# Redesigning a minibinder for a DUF2829 protein

The target is a DUF2829 domain-containing protein from Eubacteriales.

Target sequence: MWTLSTAHISRETDKWLIGQVKEPTEGLCVYKKTGGYFVYVPDDFDYEEMNLPEDIETIIAFAIGCGVDWICLDSDGPIENGFKTYEW

Starting minibinder: MSAEEFLEEALRELERASPEERAEVKIRLMREAIRFAIARGVSELYEVILERQAGRIREQFLGGGKPLSSYLRSFRLFVRYLERQARKAQ

Every structure and outcome here is a computed prediction, not a laboratory measurement.

## 1. I49V, R52L, I57D and R73Q

In the starting design, our first incumbent, I49 rests against target F62, E80, G82 and F83, and R52 forms a salt bridge with target E80. Binder I57 touches target C66, while R73 contacts target D44 and hydrogen-bonds to the D43 backbone. Would a design with all four substitutions be preferred?

Result: No, the incumbent is predicted to bind far better.

No reliable pose emerges. Lost packing, a lost salt bridge and two fewer arginines facing an acidic target could all contribute, but their effects cannot be separated.

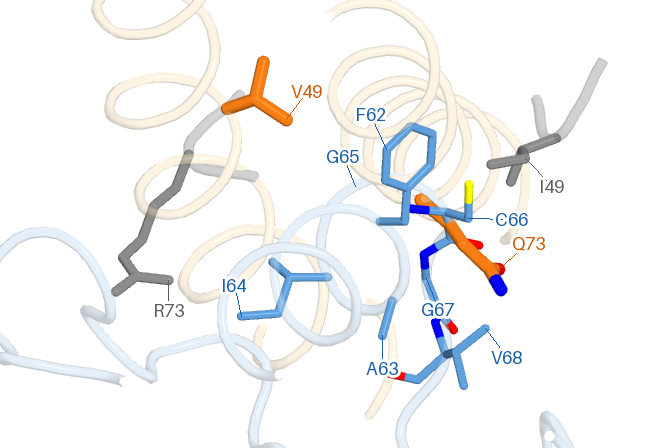
I49V and R73Q overlaid on the earlier pose near target F62 to V68, with old side chains gray, new ones orange and target residues blue. In every panel, a dashed line is a polar contact in that particular model; a bond that most other predictions lack is treated as absent in the text.

## 2. Q53N

Binder Q53, on helix 3, lies against target C66. What affinity change is expected from shortening it to asparagine?

Result: A large predicted decrease.

N53 hydrogen-bonds to target E80, and binder M30 and F61 now touch C66. However, binder K26 and R56 lose their hydrogen bonds to the target backbone at G65 and M1. The shorter side chain may unsettle the surrounding fit.

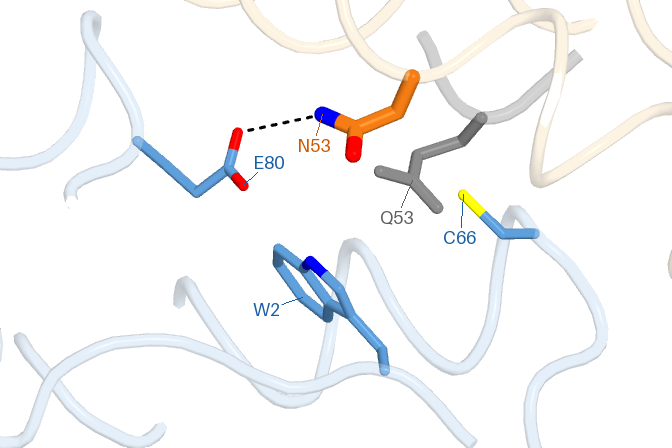
Q53N with target W2, C66 and E80.

## 3. L77D

Binder L77, on helix 4, packs against target Y47 and E48, and its backbone hydrogen-bonds to Y47. Is aspartate an upgrade here?

Result: No, the prediction is that it is probably a downgrade.

D77 only grazes target D43, Y47 and I64. Swapping a hydrophobic side chain for a short acid plausibly costs packing and adds negative charge to an already acidic neighbourhood.

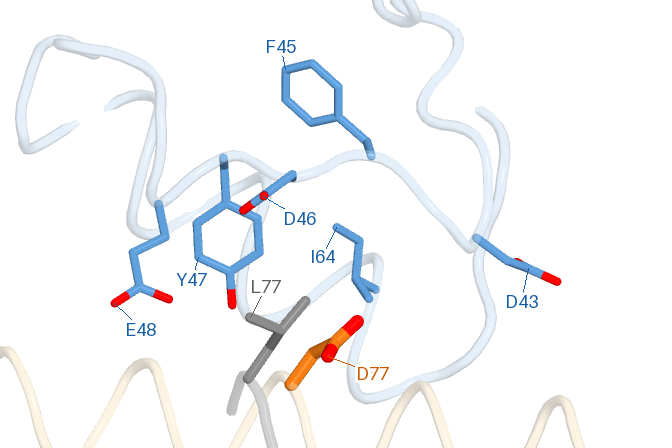
L77D with target D43, F45, D46, Y47, E48 and I64.

## 4. L77E

The same leucine, beside target Y47 and E48, now becomes the longer acid. Does L77E sacrifice binding strength?

Result: Yes, predicted strength falls.

E77 keeps the backbone hydrogen bond to target Y47 but sits close to the like charge of target D46. Together, the two acids suggest that negative charge suits this spot poorly.

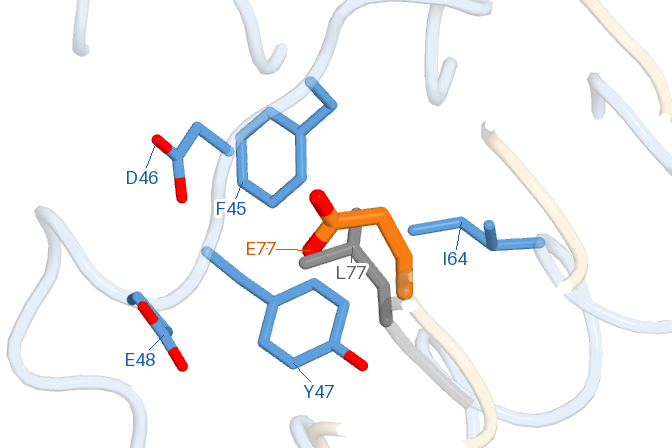
L77E with target F45 to E48 and I64.

## 5. I49Y, F78M, Y81R and R84Q

Binder I49 and F78 both contact target F62. Binder Y81 covers target E57, T58 and A61, hydrogen-bonding to T58, and R84 forms salt bridges with target E48 and E57. How does replacing all four affect binding?

Result: Very unfavourably, as modelled.

The complex has no dependable pose. Helix 4 gives up two aromatic rings while position 49 grows bulkier, which may spoil the fit, though no single substitution can be blamed.

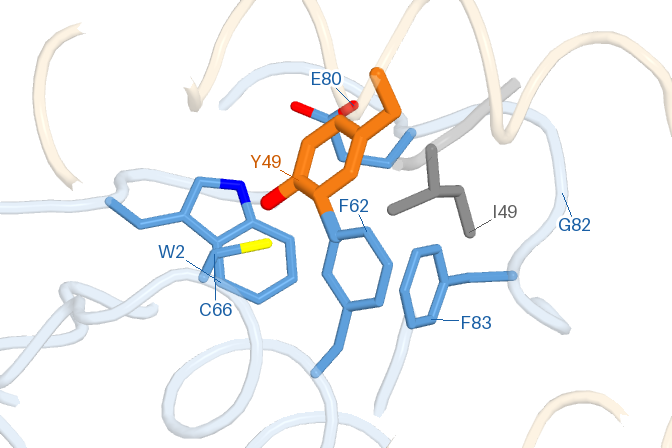
I49Y with target W2, F62, C66, E80, G82 and F83.

## 6. Y46N

Binder Y46, on helix 3, packs against two target rings, F62 and F83. Would asparagine be preferred?

Result: No, the incumbent is expected to bind better.

N46 still touches target F62 but no longer F83, and binder I49 loses contact with target E80. A small polar amide is probably a poor partner for this aromatic patch.

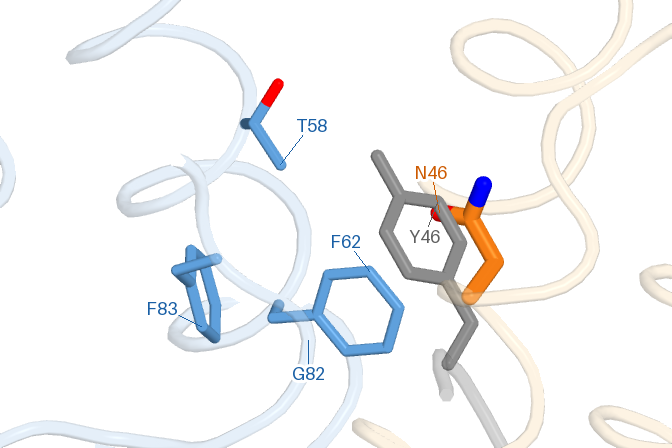
Y46N with target T58, F62, G82 and F83.

## 7. S43E

Binder S43 sits in a loop and just brushes target G82. What should glutamate do to affinity?

Result: The predicted affinity drops sharply.

E43 makes no consistent target contact, and binder R56 loses its hydrogen bond to the backbone of target M1. The contacts do not explain so large an effect.

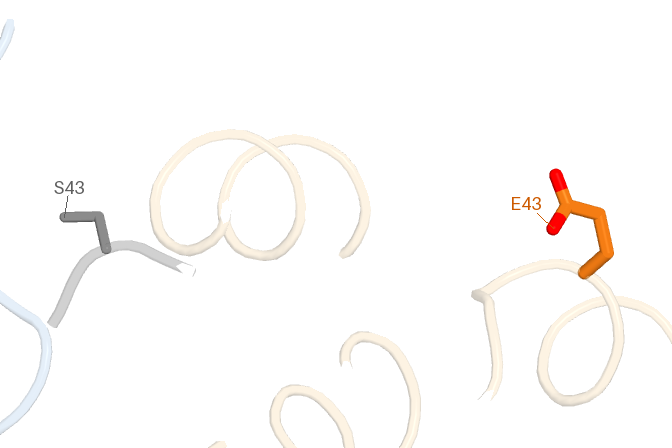
S43E with the old binder overlaid on the new pose and no target residue close enough to draw.

## 8. Y46V

Valine offers a hydrophobic replacement for binder Y46 against target F62 and F83. Is it an upgrade?

Result: No, it is a large predicted downgrade.

The binder finds no convincing placement. Hydrophobicity alone appears insufficient: valine lacks the ring's reach, and its branching near the backbone tends to suit helices poorly.

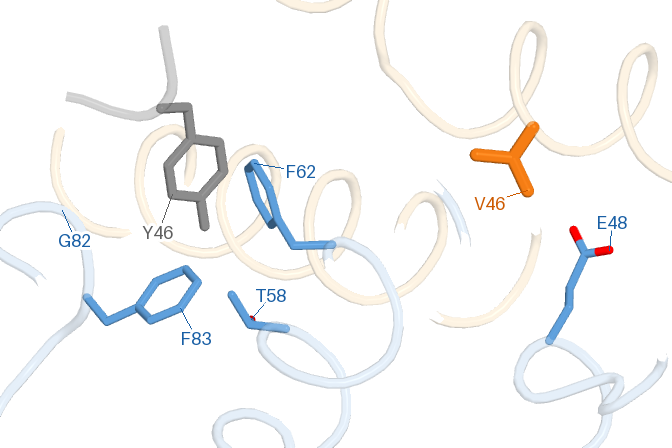
Y46V overlaid on the earlier pose, with target E48, T58, F62, G82 and F83.

## 9. Y46R

Arginine puts a long, charged side chain where binder Y46 meets target F62 and F83. Does it sacrifice strength?

Result: Yes, computed binding weakens.

R46 has no stable target contact. Binder I34 and L45 now touch target F62, while the salt bridge from binder K88 to target E54 disappears. Length apparently cannot replace an aromatic ring here.

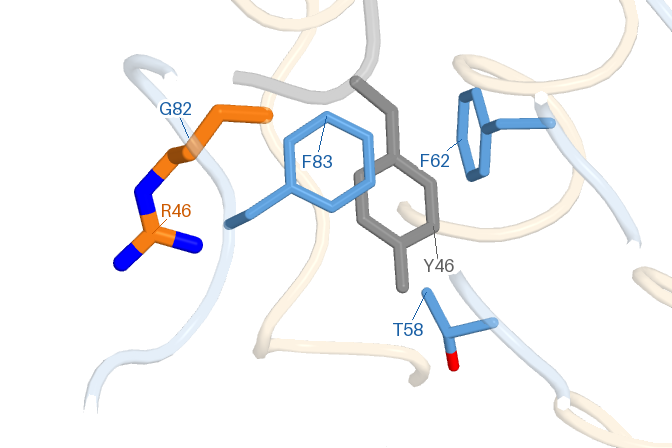
Y46R with target T58, F62, G82 and F83.

## 10. I57W

Binder I57, on helix 3, contacts target C66. What is the effect of the much larger tryptophan?

Result: Strongly unfavourable for predicted binding.

W57 lies against target W2 and V68, but binder R56 loses its contacts with target M1 and W2, and Q53 leaves C66. The big ring seems to gain its contacts by crowding out its neighbours.

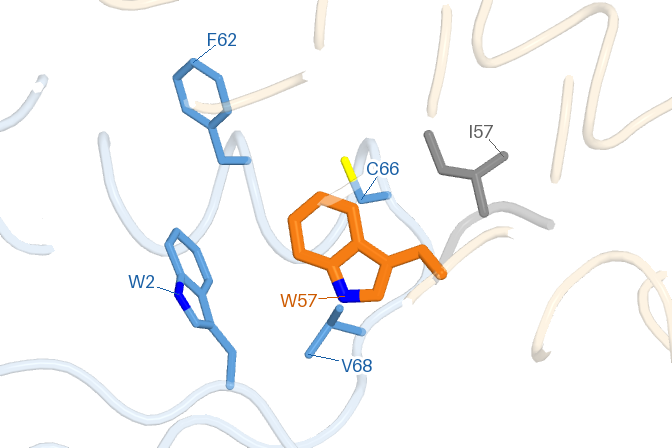
I57W with target W2, F62, C66 and V68.

## 11. Y46F

This substitution removes only the hydroxyl from binder Y46, beside target F62 and F83. Would it be preferred over the incumbent?

Result: Yes, it is predicted to bind better, and it becomes the incumbent.

F46 packs against target T58 and F62. Binder I34 also reaches F62, and V48 and R52 reach target N81, although a few other contacts lapse. Unlike asparagine, valine and arginine, phenylalanine keeps the ring, and it may settle more easily without a hydroxyl to accommodate.

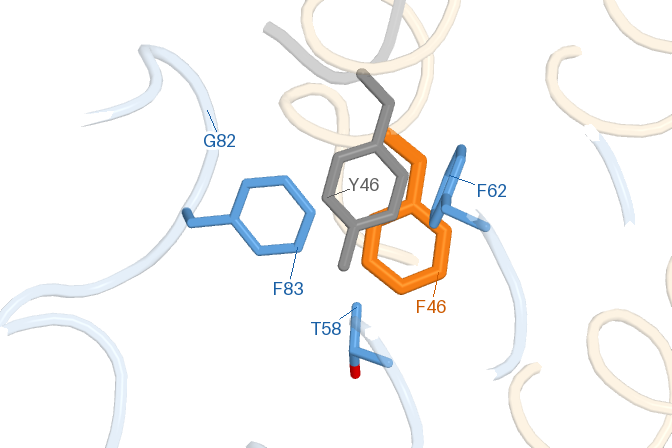
Y46F with target T58, F62, G82 and F83.

## 12. F46Y, R52S, I57V and L77Q

In the new incumbent, F46 touches target T58 and F62, and R52 pairs with target E80 and touches N81. Binder I57 meets target C66, and L77 meets target I64. What affinity change is expected from these four substitutions?

Result: None to speak of is predicted, so the incumbent stays.

Binder Y46 and V57 keep the same partners, while S52 loses the salt bridge. Q77 retains I64 and hydrogen-bonds with target F45 and Y47. Gains may offset losses, and the result suggests that position 77 can accept an uncharged polar residue.

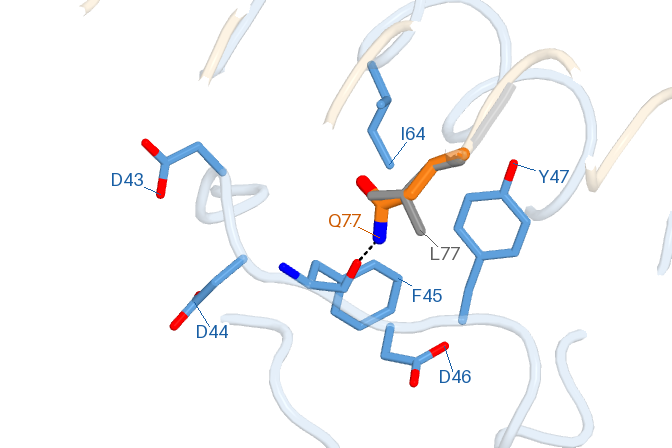
L77Q with target D43 to Y47 and I64.

## 13. M30Y, Q53W, I57Y and S74L

Binder M30, I57 and S74 touch target G65, C66 and I64, respectively. Binder Q53 contacts target W2 and hydrogen-bonds to E80. Is enlarging all four an upgrade?

Result: No, it is a steep downgrade in the prediction.

No trustworthy pose is found. Overcrowding around target I64 to C66 would fit with I57W, but the individual contributions are unknown.

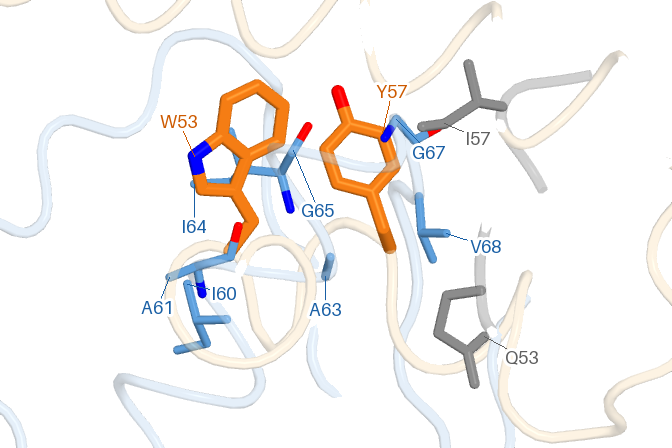
Q53W and I57Y overlaid on the earlier pose, with target I60, A61, A63, I64, G65, G67 and V68.

## 14. K66L, S70K, R73F and L77M

Binder K66, in a loop, forms a salt bridge with target D69 and hydrogen-bonds to the G67 backbone. On helix 4, S70 hydrogen-bonds to target D43, R73 touches D44, and L77 touches I64. Does this set sacrifice strength?

Result: Yes, a great deal of predicted strength is lost.

Binder L66 gives up both polar links, yet K70 pairs with target D43 and D69, and F73 and M77 spread across target D43 to Y47. Elsewhere, binder I34 leaves target F62, and V48 and R52 leave N81. New contacts at one edge may come at the expense of the overall fit.

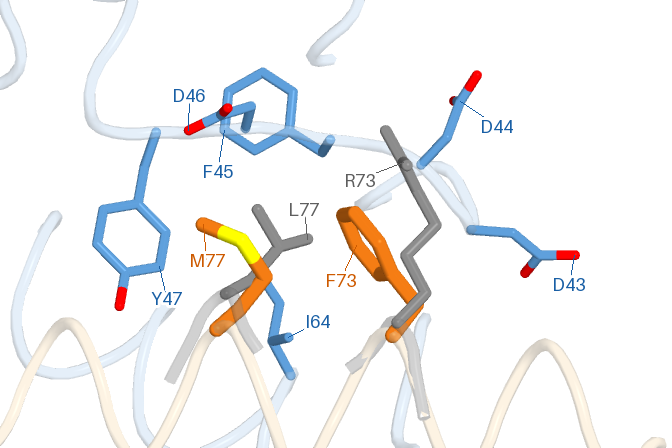
L77M and R73F with target D43 to Y47 and I64.

## 15. Y81F

Binder Y81 packs against target Y47, E57, T58 and A61 and hydrogen-bonds to T58. How does removing its hydroxyl affect binding?

Result: Neutrally. Predicted binding is about the same, and the substitution is not kept.

F81 preserves the packing without the hydrogen bond, suggesting that the ring does the useful work.

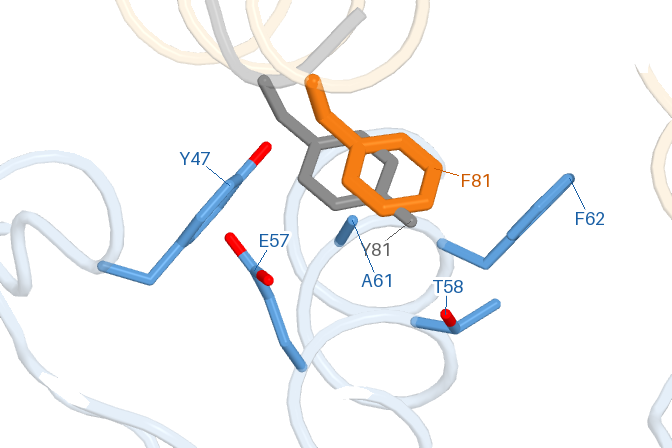
Y81F with target Y47, E57, T58, A61 and F62.

## 16. F36R, L45R, F61Y and Y81F

Binder F36 and F61 make no lasting target contact, L45 touches target G82, and Y81 lies over target Y47, E57, T58 and A61. Would this combination be preferred?

Result: Yes, predicted binding improves, and all four substitutions enter the incumbent.

Binder R45 hydrogen-bonds to the backbone of target G82 and packs against target K84 despite their like charges. F81 keeps target E57, T58 and A61, while binder R36 and Y61 still lack steady contacts. Y81F was neutral alone, so the gain likely involves the other three, perhaps through the new hydrogen bond or added positive charge.

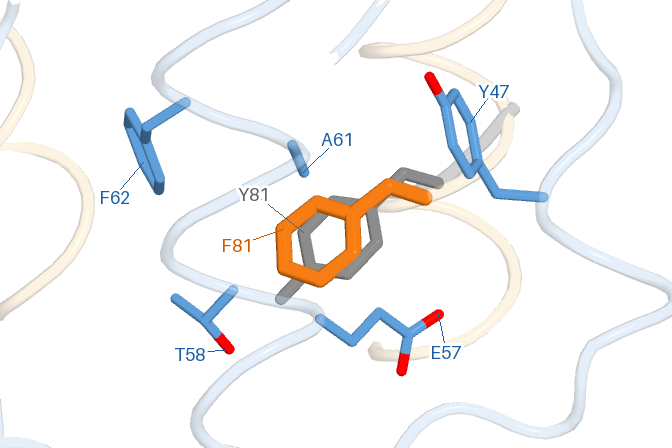
Y81F with target Y47, E57, T58, A61 and F62.

## 17. R84Q

Binder R84, on helix 4, lies against target E48 and forms a salt bridge with E57. What affinity change is expected with glutamine?

Result: A predicted decrease, so arginine stays.

Q84 makes only glancing contact with target Y47 and E57, and binder S70 loses its hydrogen bond to target D43. A long, positive side chain probably suits these glutamates better than a neutral amide.

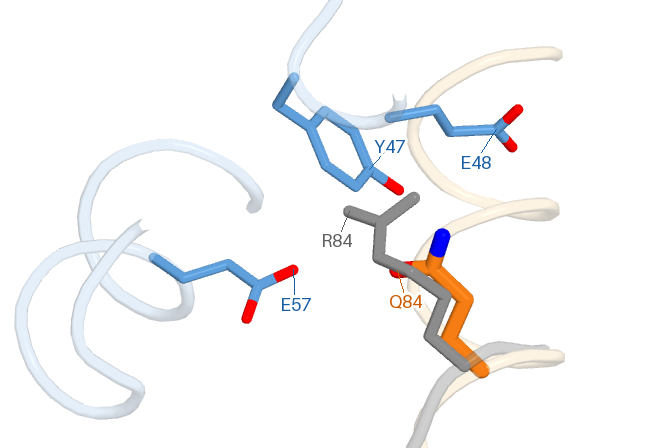
R84Q with target Y47, E48 and E57.

## What this target wants

The best design is number 16, carrying F36R, L45R, Y46F, F61Y and Y81F. It has a confidently modelled interface and is predicted to bind far better than the start.

Final sequence: MSAEEFLEEALRELERASPEERAEVKIRLMREAIRRAIARGVSERFEVILERQAGRIREQYLGGGKPLSSYLRSFRLFVRFLERQARKAQ

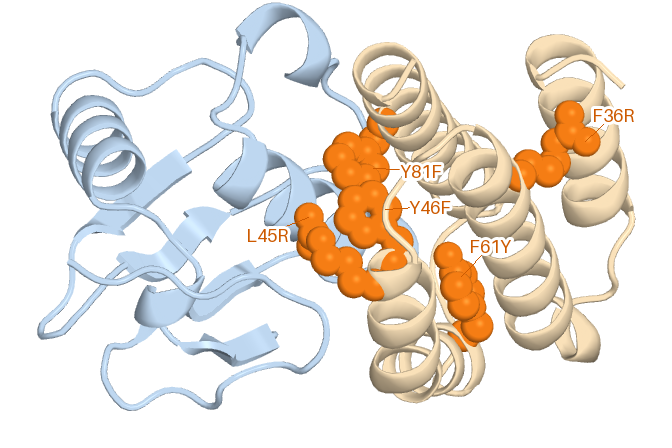
The final complex, with the target pale blue, the binder pale orange and side chains that differ from the start as orange spheres.

The predictions favour a hydrophobic centre on binder helices 3 and 4. Position 46 wants an aromatic ring against target F62, preferably phenylalanine. Binder I49 and F78 share that patch, though neither was varied alone. At binder position 81, phenylalanine and tyrosine serve equally well over target T58 and A61.

Near target C66, the predictions favour glutamine over asparagine at binder position 53 and a modest hydrophobic residue at 57. Around the centre, binder R52, K66, R73 and R84 pair with target E80, D69, D43 and E57, respectively. Only R84 was tested alone, and the R52 salt bridge could be dropped in one combination without a net predicted loss.

The changes to avoid are non-aromatic residues at binder position 46, extra bulk at 57, glutamate at 43, acids at 77 and loss of the positive charge at 84.